Researcher: The target is the UPF0235 protein HCH_06357 from Hahella: MSDPAASRCVSLQDEQTLILQCHLQPGAKKDEIVGTHGDALKIKISAPPIDGRANQQLVRFLAKLCRVKQQDVQILAGESSRQKRIRVQNLTDIPKLLKPYI

The starting antibody Fv, numbered sequentially along each chain, is: VH: EVQLVQSGAEVKKPGASVKVSCKASGYDATRLYLHWVRQAPGQGLEWIGGISAKFDLTFYRRKFQGRVTMTADTSTSTVYMELSSLRSEDTAVYYCARLYSTTKGLDYWGQGTLVTVSS VL: DVQVTQSPSSLSASVGDRVTITCRSSESFKFSDGDNVLSWYLHKPGKAPQLLIYEVSKLESGVPDRFSGSGSGTDFTLTISSLQPEDFATYYCQQNYSGVSTFGQGTKVEIK

A model of the two together, with the target as the first chain:
Amino acid sequence: MSDPAASRCVSLQDEQTLILQCHLQPGAKKDEIVGTHGDALKIKISAPPIDGRANQQLVRFLAKLCRVKQQDVQILAGESSRQKRIRVQNLTDIPKLLKPYI
Amino acid sequence: EVQLVQSGAEVKKPGASVKVSCKASGYDATRLYLHWVRQAPGQGLEWIGGISAKFDLTFYRRKFQGRVTMTADTSTSTVYMELSSLRSEDTAVYYCARLYSTTKGLDYWGQGTLVTVSS
Amino acid sequence: DVQVTQSPSSLSASVGDRVTITCRSSESFKFSDGDNVLSWYLHKPGKAPQLLIYEVSKLESGVPDRFSGSGSGTDFTLTISSLQPEDFATYYCQQNYSGVSTFGQGTKVEIK
Repeated sequence: MSDPAASRCVSLQDEQTLILQCHLQPGAKKDEIVGTHGDALKIKISAPPIDGRANQQLVRFLAKLCRVKQQDVQILAGESSRQKRIRVQNLTDIPKLLKPYI
Repeated sequence: EVQLVQSGAEVKKPGASVKVSCKASGYDATRLYLHWVRQAPGQGLEWIGGISAKFDLTFYRRKFQGRVTMTADTSTSTVYMELSSLRSEDTAVYYCARLYSTTKGLDYWGQGTLVTVSS
Repeated sequence: DVQVTQSPSSLSASVGDRVTITCRSSESFKFSDGDNVLSWYLHKPGKAPQLLIYEVSKLESGVPDRFSGSGSGTDFTLTISSLQPEDFATYYCQQNYSGVSTFGQGTKVEIK
């Protein structure tokens, strides 16, 4: 049974599209979802926050996790912020790792 | 033509449960993304929650968490909402409605099901 | 949770009047991604609600063009440019925010 605050991290916009509210931790050893930070999904990214590298790696991570193309992952807000709003399109399934946060 | 047809009116005693059905037709039955909204007498519209049959996902307003269960049967294109531990304030007309997407909102609505909770 | 407040709670107007209903949200609508949108519904006694306007200002198919929506941030408006007898109804705004939907309390429009 999900916490109402936790369920605000990921939302189902339609039956092909998720919206994620994320808190990014760049410079980690590996890419992983590590829980929540307030109303945001906490994600570690193994790239430094330099020249958009963390954003590029975040896009790759989410595309792989969700089994979509990288072009299907769009940072909607927070390009230069740890707090990001992200759209993932063309889903055929939802990853088990994300379901608890919907 | 999209249609949502709900089950008929129910009269229940406090403490009982009610299960309301909503049968969809006129579009792809595997795309059952439905929300439930109620209106108590003299009150406004109140969102209860929703279900995506495709992803086997339900999401409920906090107020109803623990008392509401939504299920889907894709073979009959039918969604169910069950509300347990009924109280007199649960007396309302219950609507199912299709959410095409969160950007468009609730574009097709069922006819409503009156649930009356009385001693 | 987002809270949505409509004003006024009710009003009386004559056929032909311009009617304005406001909706105020406790959370700013600040993303253009389509997830945090405001919609307007009409509800007549004995009938199901009807979607009028979505994405703040877009008119649903089959809805007369005397209806219009506007607004940004926390303040939104439904306008009926020339009230008709069939517009007697209760009007609701609805805001979606991150998977949570909230209706305003409604505005009852009565025709004199």

Modeller: All structures and binding outcomes here are computed, not measured.

Researcher: The first step puts glutamate in place of VH Leu57, which rests against target Ile102, and leucine in place of VH Ser101, which grazes target Gln13 and Asp14. Is this variant predicted to improve on the start?

Modeller: No, it's a large predicted setback, so the start stays. The variant has no reliable placement on the target. Charge beside a hydrophobic residue or bulk in a tight spot could be responsible.

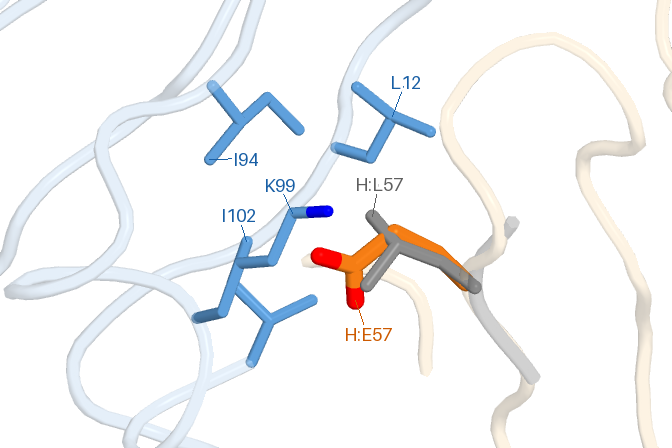
Glutamate in place of VH Leu57, overlaid on the earlier pose near target Leu12, Ile94, Lys99 and Ile102, with the old side chain gray, the new orange and target residues blue. Here and below, any dashes link polar atoms that lie close in one sampled model; the text goes by what most predictions agree on, which may be fewer bonds.

Researcher: Suppose the start acquires valine in place of VH Leu57, next to target Ile102, and tyrosine in place of VL Asp33. That aspartate contacts target Leu76, salt-bridges target Arg85 and hydrogen-bonds through its backbone to target Arg87. Which way would binding move?

Modeller: Probably nowhere; the prediction stays flat, and neither mutation is kept. The valine meets target Lys99 and the tyrosine meets target Ala77. The aspartate's bonds appear replaceable, although the two effects could be cancelling.

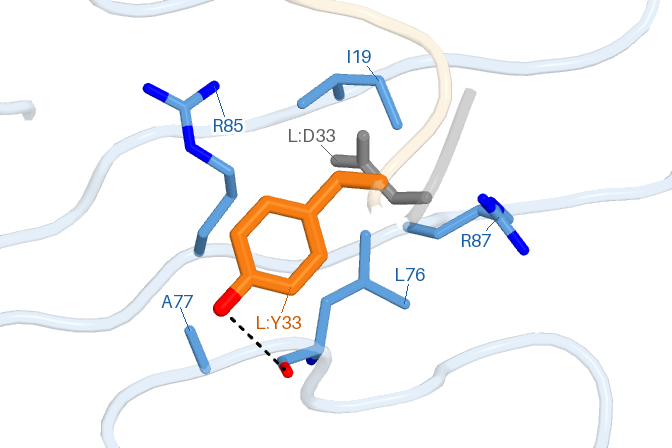
Tyrosine in place of VL Asp33, with target Ile19, Leu76, Ala77, Arg85 and Arg87.

Researcher: Which direction does binding move with leucine in place of VH Ser101, at the edge of target Gln13 and Asp14, plus valine in place of VL Phe31, which lies against target Ala77 and Arg85?

Modeller: Sharply downward in the prediction, leaving no trustworthy contacts to read. Both pairs containing VH Leu101 fare badly, which casts suspicion on it, but losing the aromatic ring may also matter.

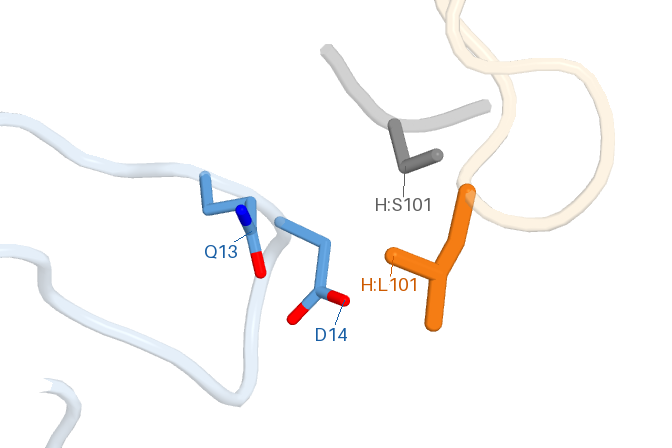
Leucine in place of VH Ser101, overlaid on the earlier pose beside target Gln13 and Asp14.

Researcher: Next come glycine in place of VH Thr103, which brushes target Gln13, and glutamate in place of VL Phe31, the ring against target Ala77 and Arg85. Can these be regarded as beneficial?

Modeller: No, they are predicted to be very detrimental, and the binding geometry becomes uncertain. Glycine may loosen CDR-H3, and glutamate may be a poor substitute for a flat ring, even near an arginine.

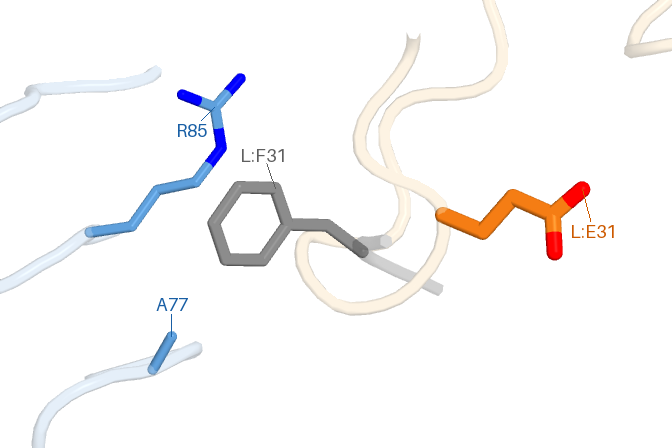
Glutamate in place of VL Phe31, with target Ala77 and Arg85.

Researcher: VH Ser52 hydrogen-bonds to target Glu15. Does leucine in place of that serine make a better or a worse binder?

Modeller: A far worse one, by prediction, with no dependable bound structure. Leucine has no hydroxyl to offer the carboxylate and probably crowds this part of CDR-H2. The start remains the best design so far.

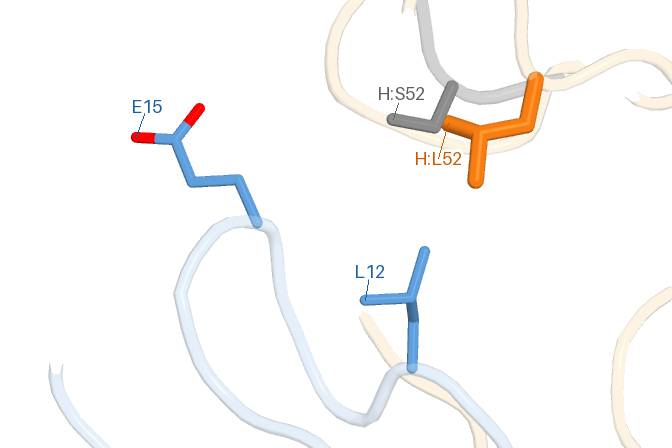
Leucine in place of VH Ser52, with target Leu12 and Glu15.

Researcher: Take lysine in place of VH Arg31, which skims target Glu15 and Gln16, and tyrosine in place of VL Val37, which has no lasting target contact. If those were the only differences, would binding remain the same?

Modeller: No, it is expected to increase, and both mutations carry forward. The lysine still skims target Glu15, while the tyrosine hydrogen-bonds to target Arg85. That added bond is a plausible contributor, though neither mutation is assessed alone.

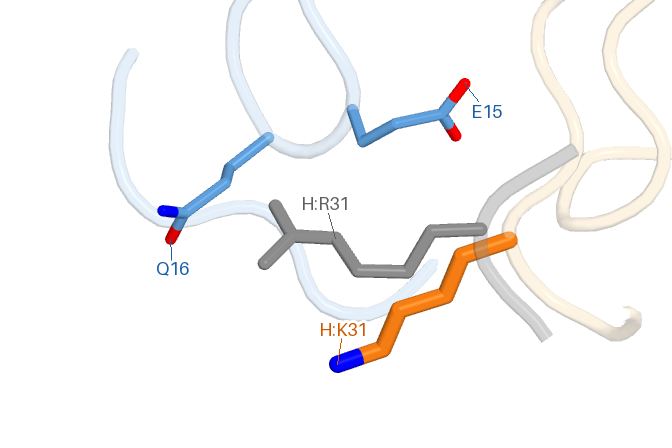
Lysine in place of VH Arg31, with target Glu15 and Gln16.

Researcher: VH Leu57 now sits against target Lys99 and Ile102. Is phenylalanine in place of that leucine an improvement over the best design so far?

Modeller: No, predicted binding falls a long way, and no convincing complex emerges. Hydrophobicity alone seems insufficient: the smaller valine is tolerated in its pair, so the rigid ring may simply not fit.

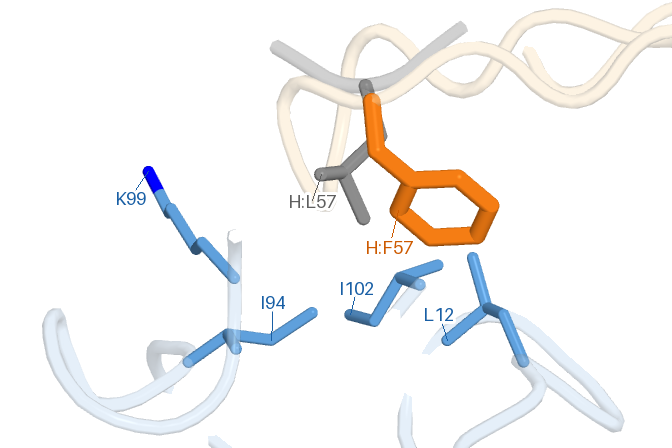
Phenylalanine in place of VH Leu57, overlaid on the earlier pose near target Leu12, Ile94, Lys99 and Ile102.

Researcher: VH Phe55 nestles among target Leu12, Glu15, Asp93 and Ile94. If the best design so far acquired valine in place of it, where would binding go?

Modeller: Most likely far downward; the modelled variant finds no secure placement. The ring spans two stretches of the target that are distant in sequence, and valine is presumably too short to do so.

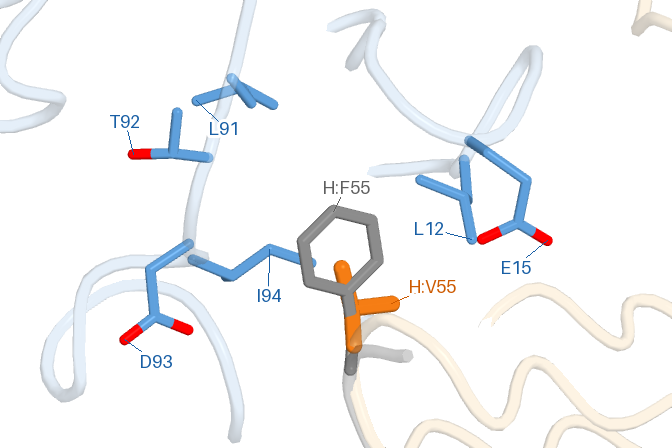
Valine in place of VH Phe55, overlaid on the earlier pose near target Leu12, Glu15 and Leu91 through Ile94.

Researcher: Which direction does binding move with glutamine in place of VH Lys31, which only just reaches target Glu15?

Modeller: Steeply downward, as computed, and the bound arrangement is unclear. So light a contact doesn't explain so large a loss. Since arginine and lysine both serve here, positive charge near that glutamate may be what matters.

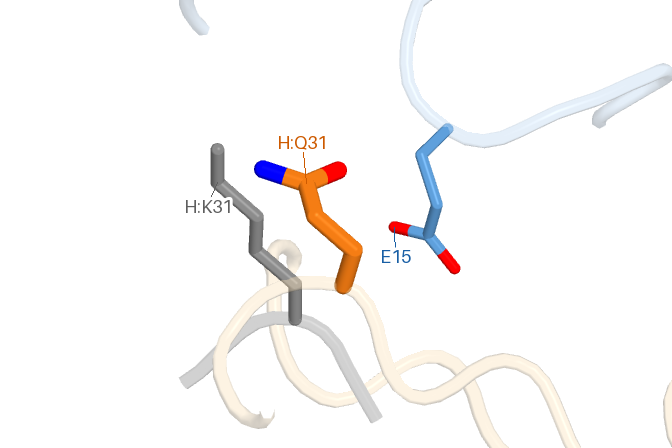
Glutamine in place of VH Lys31, with target Glu15.

Researcher: This step puts lysine in place of VL Asp33, which contacts target Leu76 and salt-bridges target Arg85, and leucine in place of VL Tyr97, which leans on that arginine and hydrogen-bonds to it through the backbone. Is the pair beneficial?

Modeller: No, it is detrimental to predicted binding. The lysine holds no steady contact, the leucine only grazes target Arg8, and VH Tyr33 loses touch with target Glu15. Repulsion between the lysine and target Arg85 could explain why this pair fares worse than the one with a neutral tyrosine there, but the leucine may share the blame.

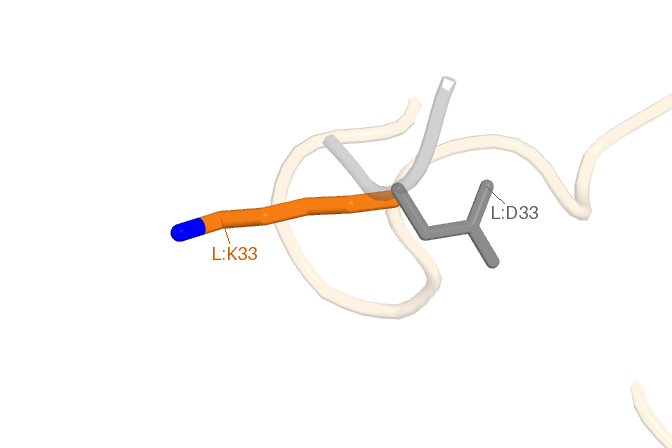
Lysine in place of VL Asp33, with the old binder overlaid on the new pose and no target residue close enough to draw.

Researcher: Consider lysine in place of VH Leu57, beside target Lys99 and Ile102, with alanine in place of VL Tyr97, beside target Arg85. A better or a worse binder?

Modeller: A much worse binder in the prediction, without a credible pose. The new lysine may be repelled by target Lys99, while alanine removes most of a side chain that supports target Arg85. Their effects can't be separated.

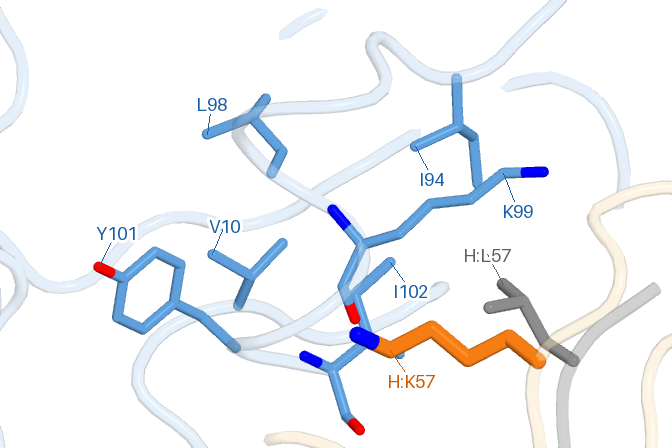
Lysine in place of VH Leu57, overlaid on the earlier pose near target residues including Ile94, Lys99 and Ile102.

Researcher: Now asparagine goes in place of VL Tyr37, which hydrogen-bonds to target Arg85, and leucine in place of VL Val100, which has no regular target contact. With only those differences, would binding remain the same?

Modeller: No, it is predicted to increase, making this the best design so far. Neither new residue contacts the target steadily, and the salt bridge from VL Asp33 to target Arg85 disappears too. The contacts don't explain the gain; an effect on loop shape is one possibility.

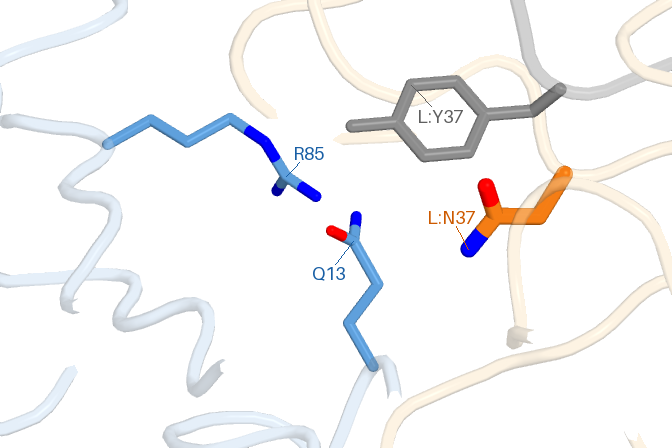
Asparagine in place of VL Tyr37, with target Gln13 and Arg85.

Researcher: VL Lys30 brushes target Gln21, and VL Ser98 touches target Ser7 and hydrogen-bonds to its backbone. Is leucine in place of VL Lys30, with asparagine in place of VL Ser98, an improvement?

Modeller: No, it's a large predicted setback. The leucine makes no lasting contact, and the asparagine lies against target Arg8 and Ser11 without the backbone bond. VH Tyr33, Lys54 and Phe55 also lose contacts with target Asp14, Thr92 and Lys99, respectively, suggesting a disturbance that spreads across the interface.

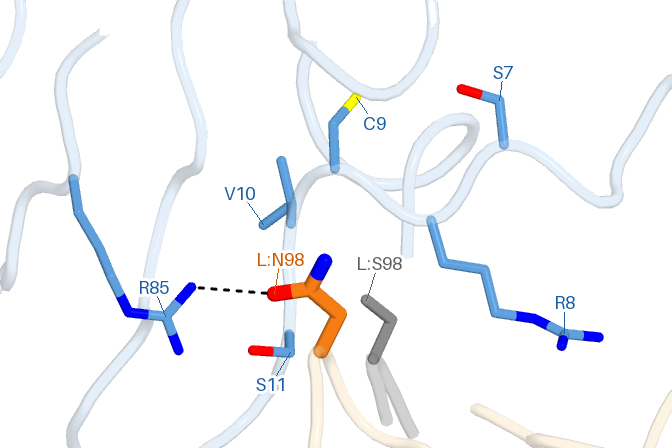
Asparagine in place of VL Ser98, with target Ser7 through Ser11 and Arg85.

Researcher: VL Gly99 scarcely reaches target Ser11. If the best design so far acquired asparagine in place of that glycine, which way would binding move?

Modeller: Upward, the prediction says, and the mutation is kept. The asparagine rests against target Ser11 and hydrogen-bonds to the backbone of target Val10 and Leu12. An amide can both donate and accept hydrogen bonds, which probably suits this strand. Elsewhere, VL Asp33 regains target Leu76 and its salt bridge to target Arg85, while VH Phe55 loses a backbone bond to target Lys99.

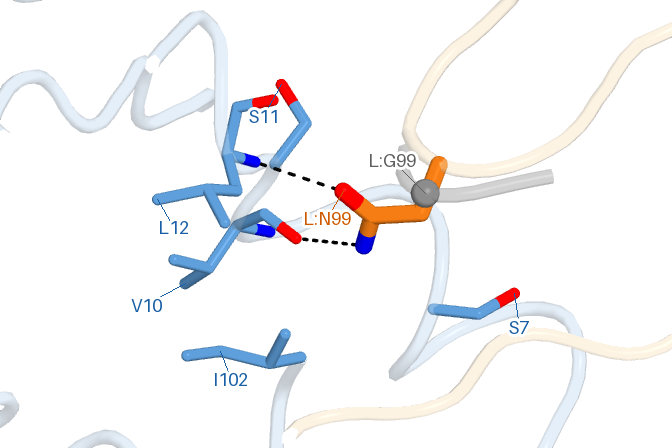
Asparagine in place of VL Gly99, with target Ser7, Val10, Ser11, Leu12 and Ile102.

Researcher: Which direction does binding move with valine in place of VH Ser101, which lightly touches target Gln13 and Asp14?

Modeller: Downward, as modelled. The valine contacts target Asp14, Glu15 and Gln16, with a backbone bond to the glutamate, and further contacts appear elsewhere. However, VH Ser52 loses its bond to target Glu15, and VH Thr102 loses its backbone pairing with target Gln13. Extra bulk seems to displace better interactions, which also fits both pairs with leucine here.

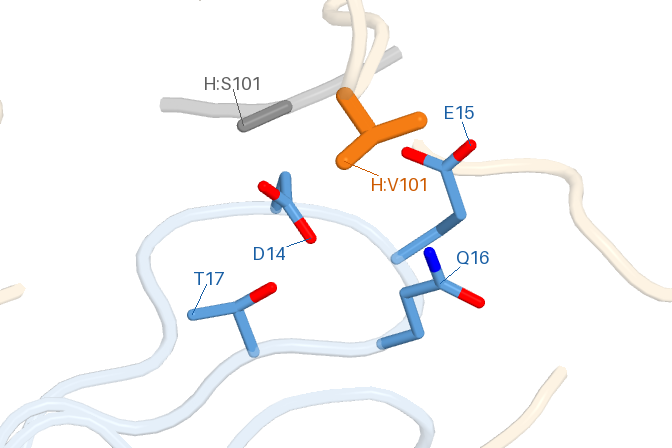
Valine in place of VH Ser101, with the old binder overlaid on the new pose near target Asp14 through Thr17.

Researcher: Can threonine in place of VH Ser52, the hydrogen-bond partner of target Glu15, be regarded as beneficial?

Modeller: No, it is computed to be detrimental, though less so than leucine. Threonine keeps the bond and adds contact with target Leu12. Its extra methyl group may crowd a site that favors both a hydroxyl and small size.

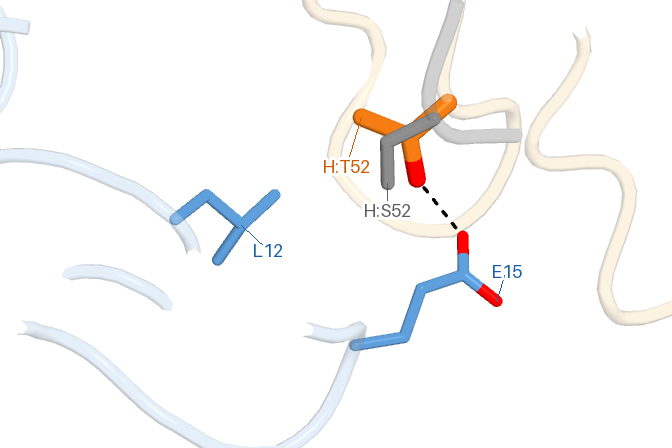
Threonine in place of VH Ser52, with target Leu12 and Glu15.

Researcher: VH Lys54 bonds to the backbone of target Glu15 and Leu91 and touches target Glu15 and Thr92. VL Ser98 bonds to the backbone of target Ser7 and touches target Arg8. Does arginine in place of each make a better or a worse binder?

Modeller: A worse one, by prediction. VH Arg54 keeps the backbone bonds but loses target Thr92, while VL Arg98 bonds to the backbone of target Arg8 instead and also touches target Ser11. Despite some new contacts, VL Glu27 loses its salt bridge to target Arg8, and VL Asn99 its bond to target Val10. The larger side chains may unsettle their neighbors.

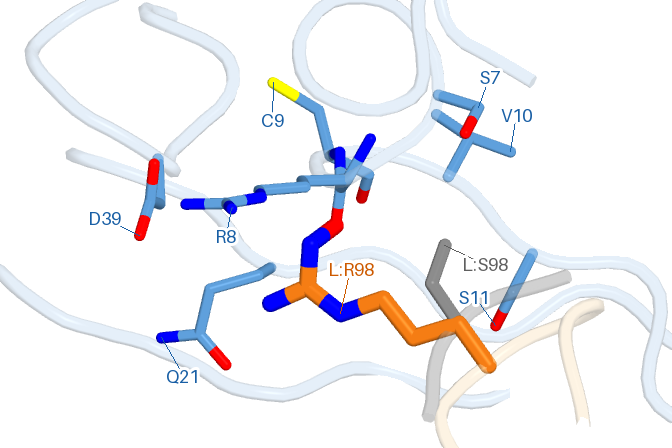
Arginine in place of VL Ser98, with target Ser7 through Ser11, Gln21 and Asp39.

Researcher: Which design ranks best overall?

Modeller: The one carrying VH Lys31 with VL Asn37, Asn99 and Leu100. Its interface is confidently modelled, and its predicted binding is far better than the start's: VH: EVQLVQSGAEVKKPGASVKVSCKASGYDATKLYLHWVRQAPGQGLEWIGGISAKFDLTFYRRKFQGRVTMTADTSTSTVYMELSSLRSEDTAVYYCARLYSTTKGLDYWGQGTLVTVSS VL: DVQVTQSPSSLSASVGDRVTITCRSSESFKFSDGDNNLSWYLHKPGKAPQLLIYEVSKLESGVPDRFSGSGSGTDFTLTISSLQPEDFATYYCQQNYSNLSTFGQGTKVEIK

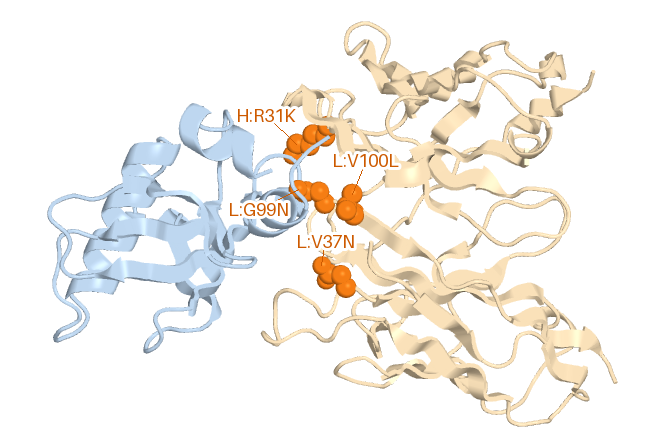
The whole final complex, with the target pale blue, the binder pale orange and side chains that differ from the start as orange spheres.

Researcher: What does this target want from a binder?

Modeller: The predictions favor hydrogen bonds to the target's backbone from Val10 to Gln13, supplied by the amide of VL Asn99, by VH Tyr33 and by the backbone of VH Thr102. Around target Glu15, they favor a small hydroxyl at VH 52, positive charge at VH 31, the existing lysine at VH 54 and an aromatic ring at VH 55. A modest aliphatic residue at VH 57 suits the surface near target Ile102.

On the VL side, Phe31, Asp33 and Asp35 surround target Arg85, while VL Glu27 and Ser98 engage target Arg8. The evidence there comes from contacts and paired mutations, and the VL Asp33 salt bridge appears dispensable. VL Asn37 and Leu100 are favored together without steady contact.

The predictions discourage added bulk at VH 52, 57 and 101, a smaller residue at VH 55 and loss of charge at VH 31. Less certainly, they discourage charge at VH 57, lysine at VL 33, larger residues at VL 98 and removal of the rings at VL 31 and 97.